# A helical minibinder at the surface of YunG

The starting design was a 72-residue minibinder modelled against YunG from Bacillus cereus.

Target sequence: MNLIKRKRIYEALIKSWSIETSSKWTLENPAKGQCGVTALVVQDICGGKINKTKFGEEWHFYNLIDGKVFDFTETQFNEEVNYMGVKSNREEALADTNKTQYSILKEKIMKEFKLSFDS

Starting design: DALAPLTDDEKMRLTARIFRLGMPLVGRVFKRLGFTSAEQPSGSSKSLRELSFRIAWRAAEYVRRRRRRAAQ

Predicted starting complex, target first:
């Protein structure tokens, strides 16, 4: 995924994340609690796989696209994430969120994405 | 090695880090402008978050340009 597309996805996510897509959302940390829902939506857009890694006592979900790590929610952390490459899937990522939060983020980002990302 | 130009991945990670470090300040500015968190802060702060990200992007590009010049 080229740098410009990655930037546009990041921008669309930052605009779309809300307390409706994670109960942990704050203005100071808008990506907080968004990793499962974001991994699902990014896979919808870009394909690839969902992987997970351990961060503290919890699982952190991210994307593997064309063999490369993409973590659009890394901004929620103050430390570097160690990407252990543990395979995951949509069912596990959805268990980290819920269908309502996922549907809301997907709808919001598709709206933003169509305005910027049509190719 | 220490002065090698930033890769696209390193630029994106630097952008994300600058954005993350700046969001507490954005929160303070938002409050001072009278946009309280009482109702819908995720909706009312959208433009400010977008601006903050764009600033972070430009700051990372400045670093990338400086590193490239230093490597030459």
């Amino acid at each position: 995924m080229n740098l410009i597309k990655r930037k546009r996805i990041y921008e669309a996510l930052i605009k779309s994340w809300s307390i409706e897509t994670s109960s942990k959302w704050t203005l100071e940390n808008p990506a907080k609690g968004q990793c499962g829902v974001t991994a699902l939506v990014v896979q919808d857009i870009c394909g690839g796989k969902i992987n997970k890694t351990k961060f503290g006592e919890e699982w952190h979900f991210y994307n593997l696209i064309d063999g490369k790590v993409f973590d659009f929610t890394e901004t929620q952390f103050n430390e570097e994430v160690n990407y252990m490459g543990v395979k995951s899937n949509r069912e596990e990522a959805l268990a980290d969120t819920n269908k309502t939060q996922y549907s809301i983020l997907k709808e919001k980002i598709m709206k933003e994405f169509k305005l910027s990302f049509d190719s | 090695d220490a002065l090698a130009p930033l890769t696209d991945d390193e630029k994106m990670r630097l952008t994300a880090r600058i954005f993350r470090l700046g969001m507490p300040l954005v929160g303070r500015v938002f409050k001072r402008l009278g946009f309280t968190s009482a109702e819908q802060p995720s909706g009312s702060s959208k433009s400010l978050r977008e601006l903050s990200f764009r600033i972070a992007w430009r700051a990372a590009e400045y670093v990338r340009r400086r590193r490239r010049r230093a490597a030459q």

All structures and binding outcomes described here were computed, not measured.

Binder helix 1 ran from target L3 and R6, past Y10 and T75, to the target loop spanning L27 to P30. Helix 2 and the following loop rested against target W25. Helix 3 laid F53 and W57 on the target helix bearing L3 to K15, while its charged side chains met target E11, K15 and E112.

## Helices 2 and 3

The first mutant, S37→P, replaced a helix 2 serine that had no steady contact with the target. Its predicted binding was on par with the starting design's. The proline made no lasting contact either, which probably explained the tolerance, and the change was not kept.

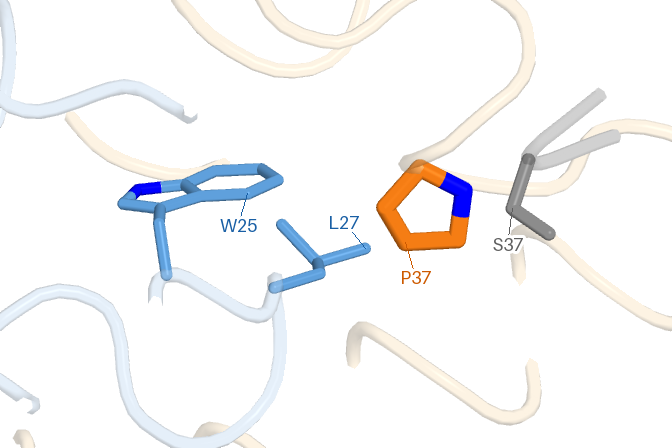
S37→P near target W25 and L27, with the old side chain in gray, the new one in orange and target residues in blue. Here and below, any dashes link polar atoms that lie close in one sampled model; only those that persist from model to model count as bonds in the text.

E50→V replaced a helix 3 glutamate that formed a salt bridge with target K15 but also lay close to the negative charge of target E11. Swapping in valine gave a stronger predicted binder, which became the current lead. V50 still packed against K15, and binder R54 now packed against E11, though near the positive charge of K15. Relief of the repulsion between glutamates apparently outweighed the lost salt bridge.

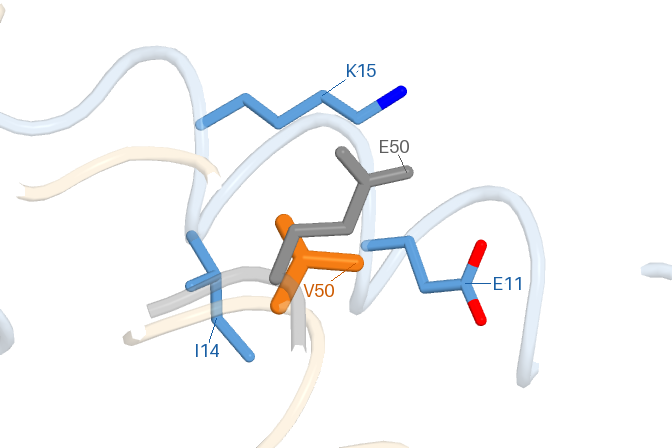
E50→V beside target E11, I14 and K15.

## The face of helix 1

R20→F removed an arginine that lay against target T75 and Q76 and hydrogen-bonded to N78 and the T75 backbone. With this change, the binder was expected to bind far less tightly than the current lead. No reliable bound arrangement emerged. A phenyl ring cannot donate the hydrogen bonds that arginine does, and their loss was a likely cause.

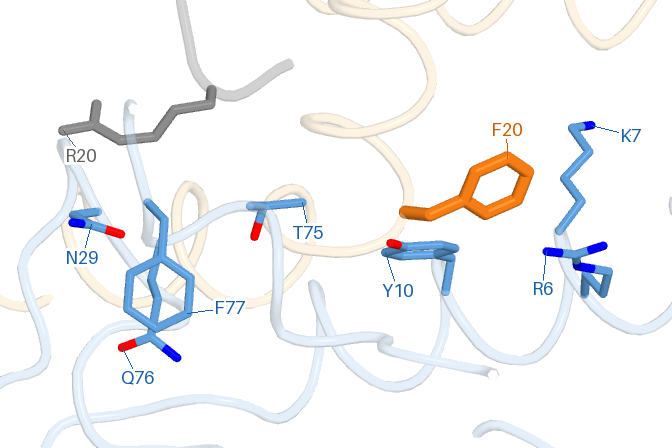
R20→F laid onto the earlier design's pose, near target Y10, N29, T75 and Q76.

M12→F replaced a methionine nestled against target L3, R6 and Y10. Built into the current lead, it loosened predicted binding. F12 kept R6 and Y10 and reached target F72, but no longer touched L3. In this setting, the rigid ring may have fitted less well than the flexible methionine.

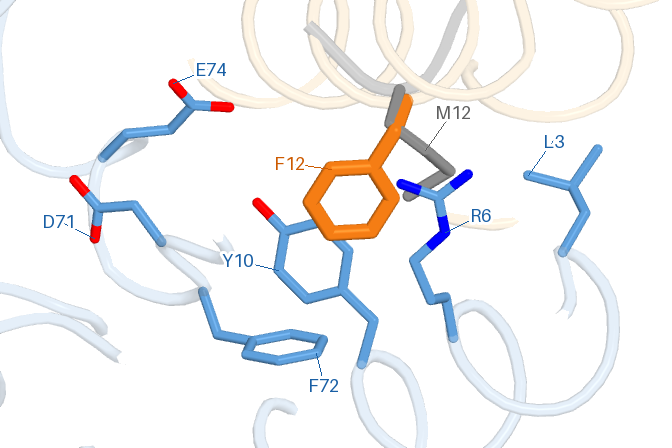
M12→F among target L3, R6, Y10 and F72.

## Helix 3 and the surrounding contacts

K11→L/S37→P/V50→E/R54→L came next. Binder K11 had touched target L3, S37 had no steady partner, and V50 had packed against target K15. R54 had formed a salt bridge with target E11, close to the positive K7 and K15. For this mutant, expected binding was weaker than the current lead's. L11 kept the L3 contact, E50 regained both the K15 bridge and the repulsion from E11, and L54 lost touch with the target. A poorer charge balance around E11 was a plausible cause, although no change was isolated.

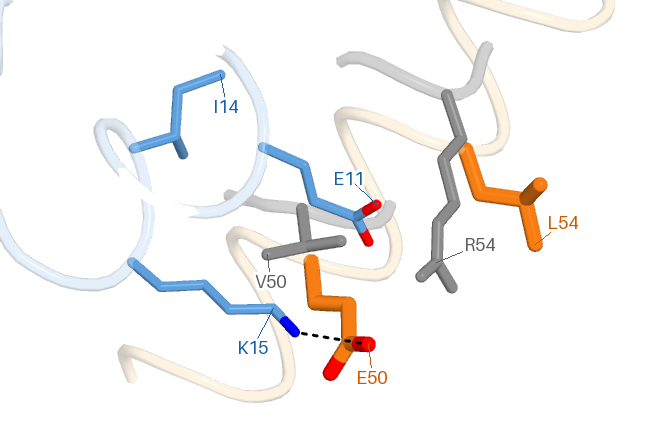
V50→E and R54→L beside target E11, I14 and K15.

R20→T/V26→F/S45→I/R54→I altered the arginines facing target T75 and E11, along with V26, which grazed target L27, and S45, which rested on it. These substitutions left a far weaker predicted binder. It could not be placed reliably on the target. Losing the polar contacts of both arginines may have mattered, as may the extra bulk near L27.

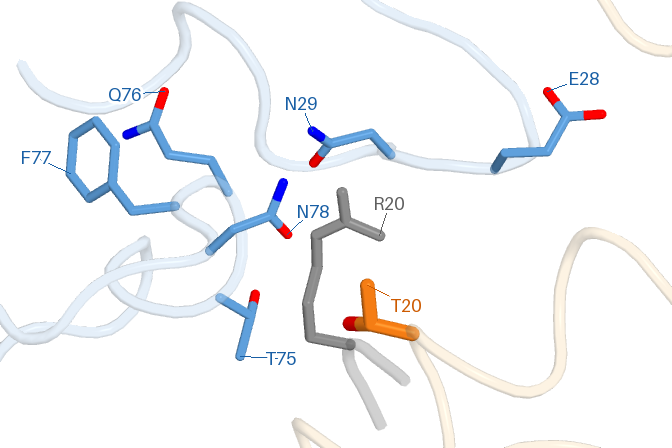
R20→T near target E28, N29, T75, Q76 and N78.

In D8→E/D9→G/P41→Y/S45→F, the original D9 had formed a salt bridge with target R6, while D8, P41 and S45 had touched target L3, W25 and L27, respectively. With these changes, the binder was expected to bind much less tightly. E8 retained L3 and Y41 spanned W25 and L27, but G9 and F45 had no steady partners. Binder K46 also lost its bridge to target E112, and R49 its hydrogen bond to the target K15 backbone. The added packing seemingly could not make up for these polar losses.

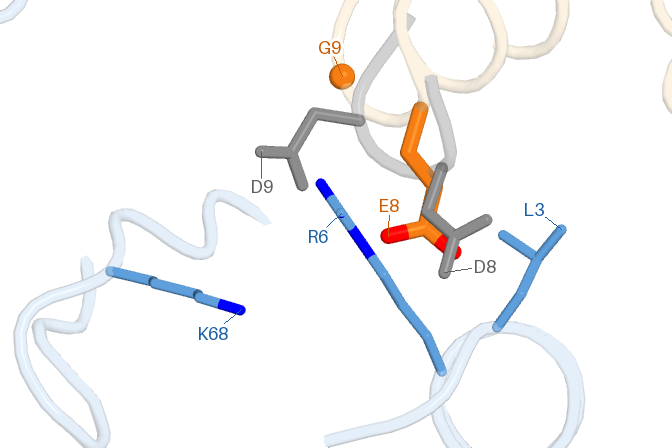
D8→E and D9→G near target L3, R6 and K68.

R54→N changed only the arginine that packed against target E11 and paired with its charge. Introduced into the current lead, it weakened modelled binding. N54 hydrogen-bonded to target K7 and E11, while binder S42 slipped off target S18 and W25, and R49 lost its bond to the target K15 backbone. A short, neutral amide appeared a poor substitute for the salt bridge, even though it removed the repulsion from nearby lysines.

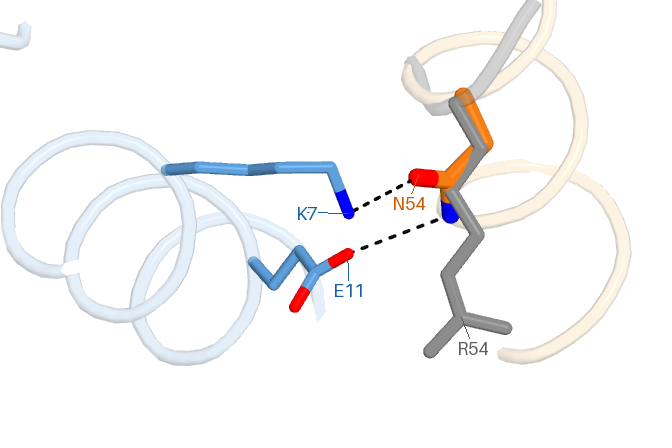
R54→N beside target K7 and E11.

## Around the target's W25 and L27 loop

M23→F/G27→T/S45→D/R49→Q changed residues clustered around target L27. Binder M23 had covered target L27, E28 and P30, G27 had brushed L27, and S45 had rested on it. R49 had packed against target W25, L27 and P30 while hydrogen-bonding to the backbone of I14 and K15. Predicted binding for this mutant was far weaker than the current lead's. F23 retained only E28, although T27, D45 and Q49 all contacted L27. Q49 bonded to the L27 backbone instead of I14 and K15, and binder K46 lost target E112. The loss of R49's backbone bonds was one possible cause among several.

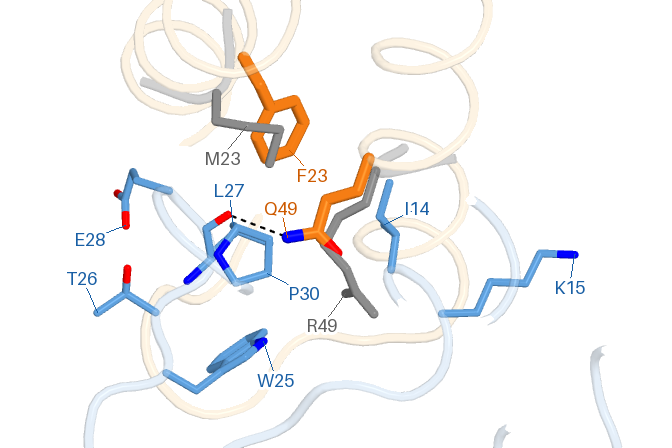
R49→Q and M23→F near target I14, K15, W25, L27, E28 and P30.

P41→Q replaced the helix 2 proline resting on target W25. Swapping in glutamine left a binder predicted to be about equally good, and the current lead stood. Q41 kept W25 and added target I19, while binder S42 lost its contacts with target S18 and W25. Gains and losses may have cancelled.

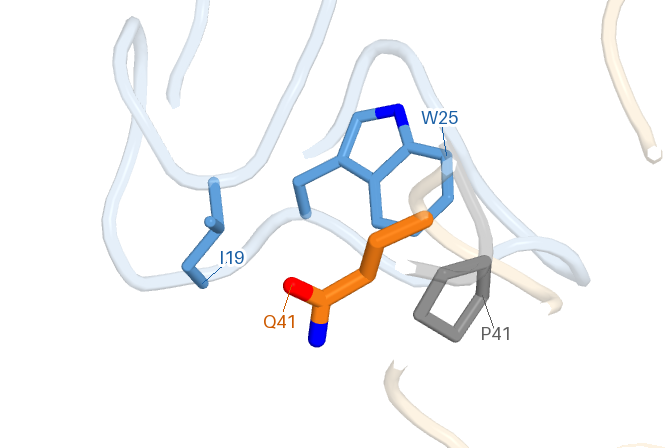
P41→Q beside target I19 and W25.

D8→P/R20→F/K46→H/R54→E replaced residues across the site. Binder D8 had touched target L3, R20 had bonded to target T75 and N78, and K46 and R54 had paired with target E112 and E11. With these changes, the binder was expected to bind far less tightly. Its position on the target was unresolved, as with R20→F alone. That change could have sufficed, so the effect of the others remained unknown.

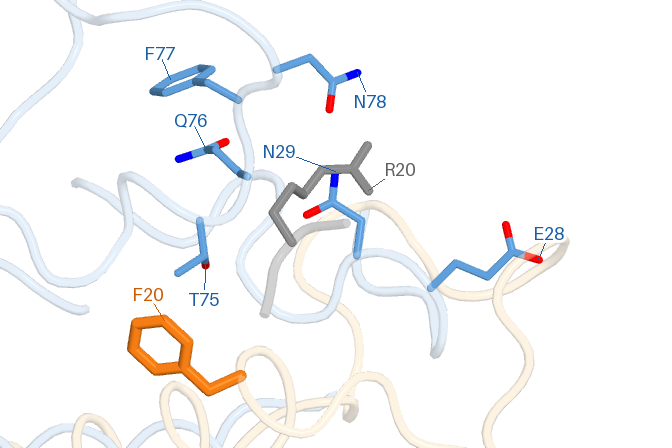
R20→F laid onto the earlier design's pose, near target E28, N29, T75 and N78.

In I18→L/S42→V/K46→P/R54→E, the original I18 had no steady target contact. S42 had touched target S18 and W25, K46 had met target K15 and E112, and R54 had paired with target E11. Built into the current lead, the set greatly loosened predicted binding. L18 and V42 made no lasting contact, and P46 kept only K15. E54 formed a salt bridge with target K7 but faced the like charge of E11. That repulsion, the lost E112 bridge and a proline in helix 3 could each have contributed.

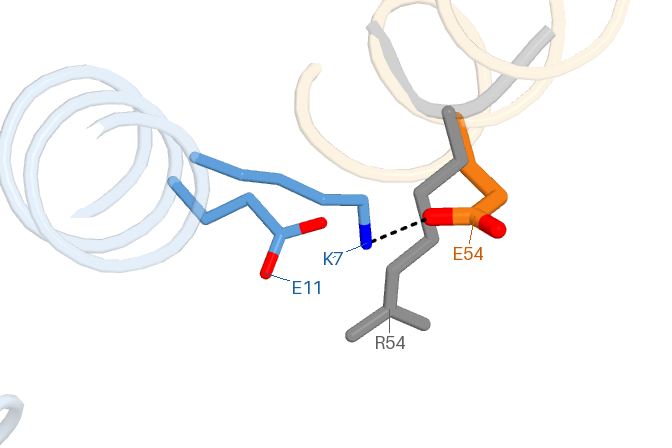
R54→E beside target K7 and E11.

S42→D altered the loop serine lying against target S18 and W25. For this mutant, expected binding was level with the current lead's, and the change was not kept. D42 retained both contacts, suggesting that a small polar side chain fitted here with or without a negative charge.

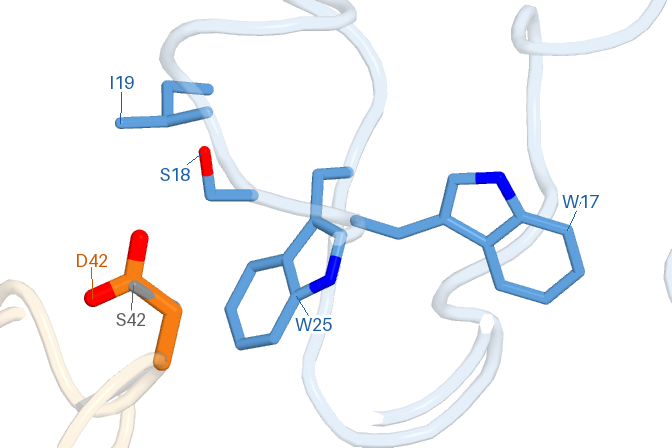
S42→D near target W17, S18, I19 and W25.

## Helix 1 and the surface around target T75

M12→F/P24→E/A38→R/P41→Q spanned helices 1 and 2. Binder M12 had packed against target L3, R6 and Y10, P24 had grazed target E28, A38 had no steady contact, and P41 had rested on target W25. Together the changes gave a stronger predicted binder, which became the current lead.

This time F12 reached target F72 without giving up L3. E24 lightly touched target E28 and N78, R38 found no steady partner, and Q41 added target I19. Binder R17 also gained packing against target T75 and a hydrogen bond to the F77 backbone. Since M12→F alone had been unfavorable and P41→Q neutral, the gain may have reflected a reseating of helix 1, perhaps helped by removing its proline. No single change could be credited.

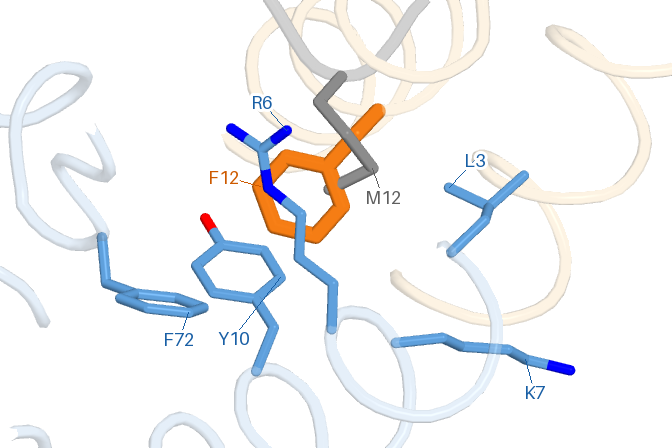
M12→F among target L3, R6, K7, Y10 and F72.

F12→D/R20→I/G27→K/W57→K was made from this new lead. Binder F12 and W57 had together covered target L3, R6, K7, Y10 and F72. R20 had bonded to the backbone of target E28 and T75, and G27 had skimmed target L27 and E28. With these changes, the binder was expected to bind much less tightly. No dependable model of the complex resulted, probably because aromatic packing and backbone hydrogen bonds were removed together.

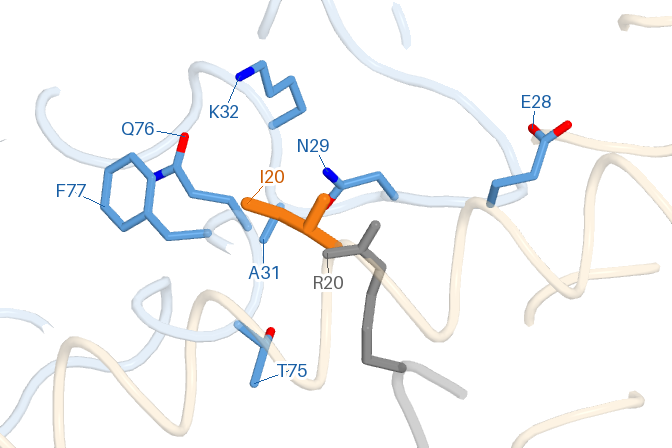
R20→I laid onto the earlier design's pose, near target E28, N29, T75 and Q76.

E24→R reversed the charge of a residue in only glancing contact with target E28 and N78. Introduced into the current lead, it sharply weakened predicted binding. R24 packed against E28 without forming a salt bridge. Binder R20 exchanged its bond to the E28 backbone for one to that of target F77, and R17 lost its hold on target T75 and F77. An added positive charge one helical turn from R20 may have displaced these arginines.

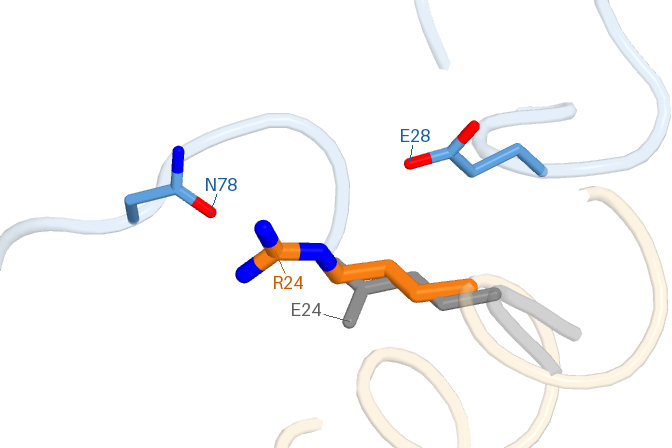
E24→R beside target E28 and N78.

## The interface as a whole

The best design carried M12→F/P24→E/A38→R/P41→Q/E50→V. It was predicted to bind far better than the starting design, with a confidently modelled interface.

Final design: DALAPLTDDEKFRLTARIFRLGMELVGRVFKRLGFTSREQQSGSSKSLRVLSFRIAWRAAEYVRRRRRRAAQ

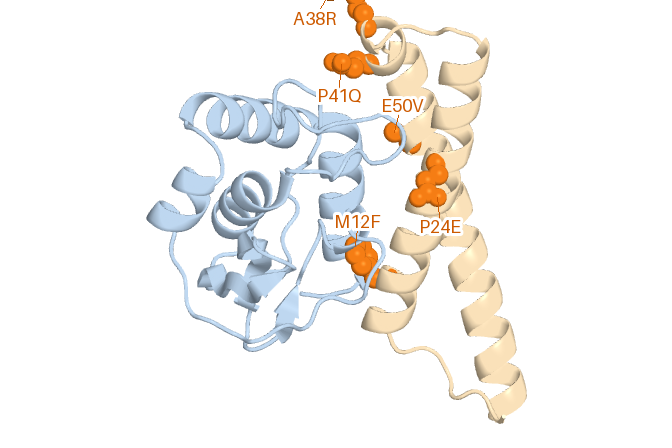
The final complex, with the target in pale blue, the binder in pale orange and side chains that differ from the start as orange spheres.

The predictions favored a hydrophobic center ringed by polar contacts. Binder F12, F19, F53 and W57 covered the target helix from L3 to I14, while M23, V26 and F30 surrounded target L27, although most of these were never changed singly. Arginines at binder positions 17, 20 and 49 donated hydrogen bonds to the target backbone, and D9, K46 and R54 paired with target R6, E112 and E11. Position 50 was better served by neutral valine than by glutamate, and phenylalanine at 12 was favored only alongside other changes. Position 37 tolerated proline, 41 glutamine and 42 aspartate.

The predictions disfavored replacing binder R20 or R54, placing acidic side chains beside target E11, and putting arginine in place of binder E24.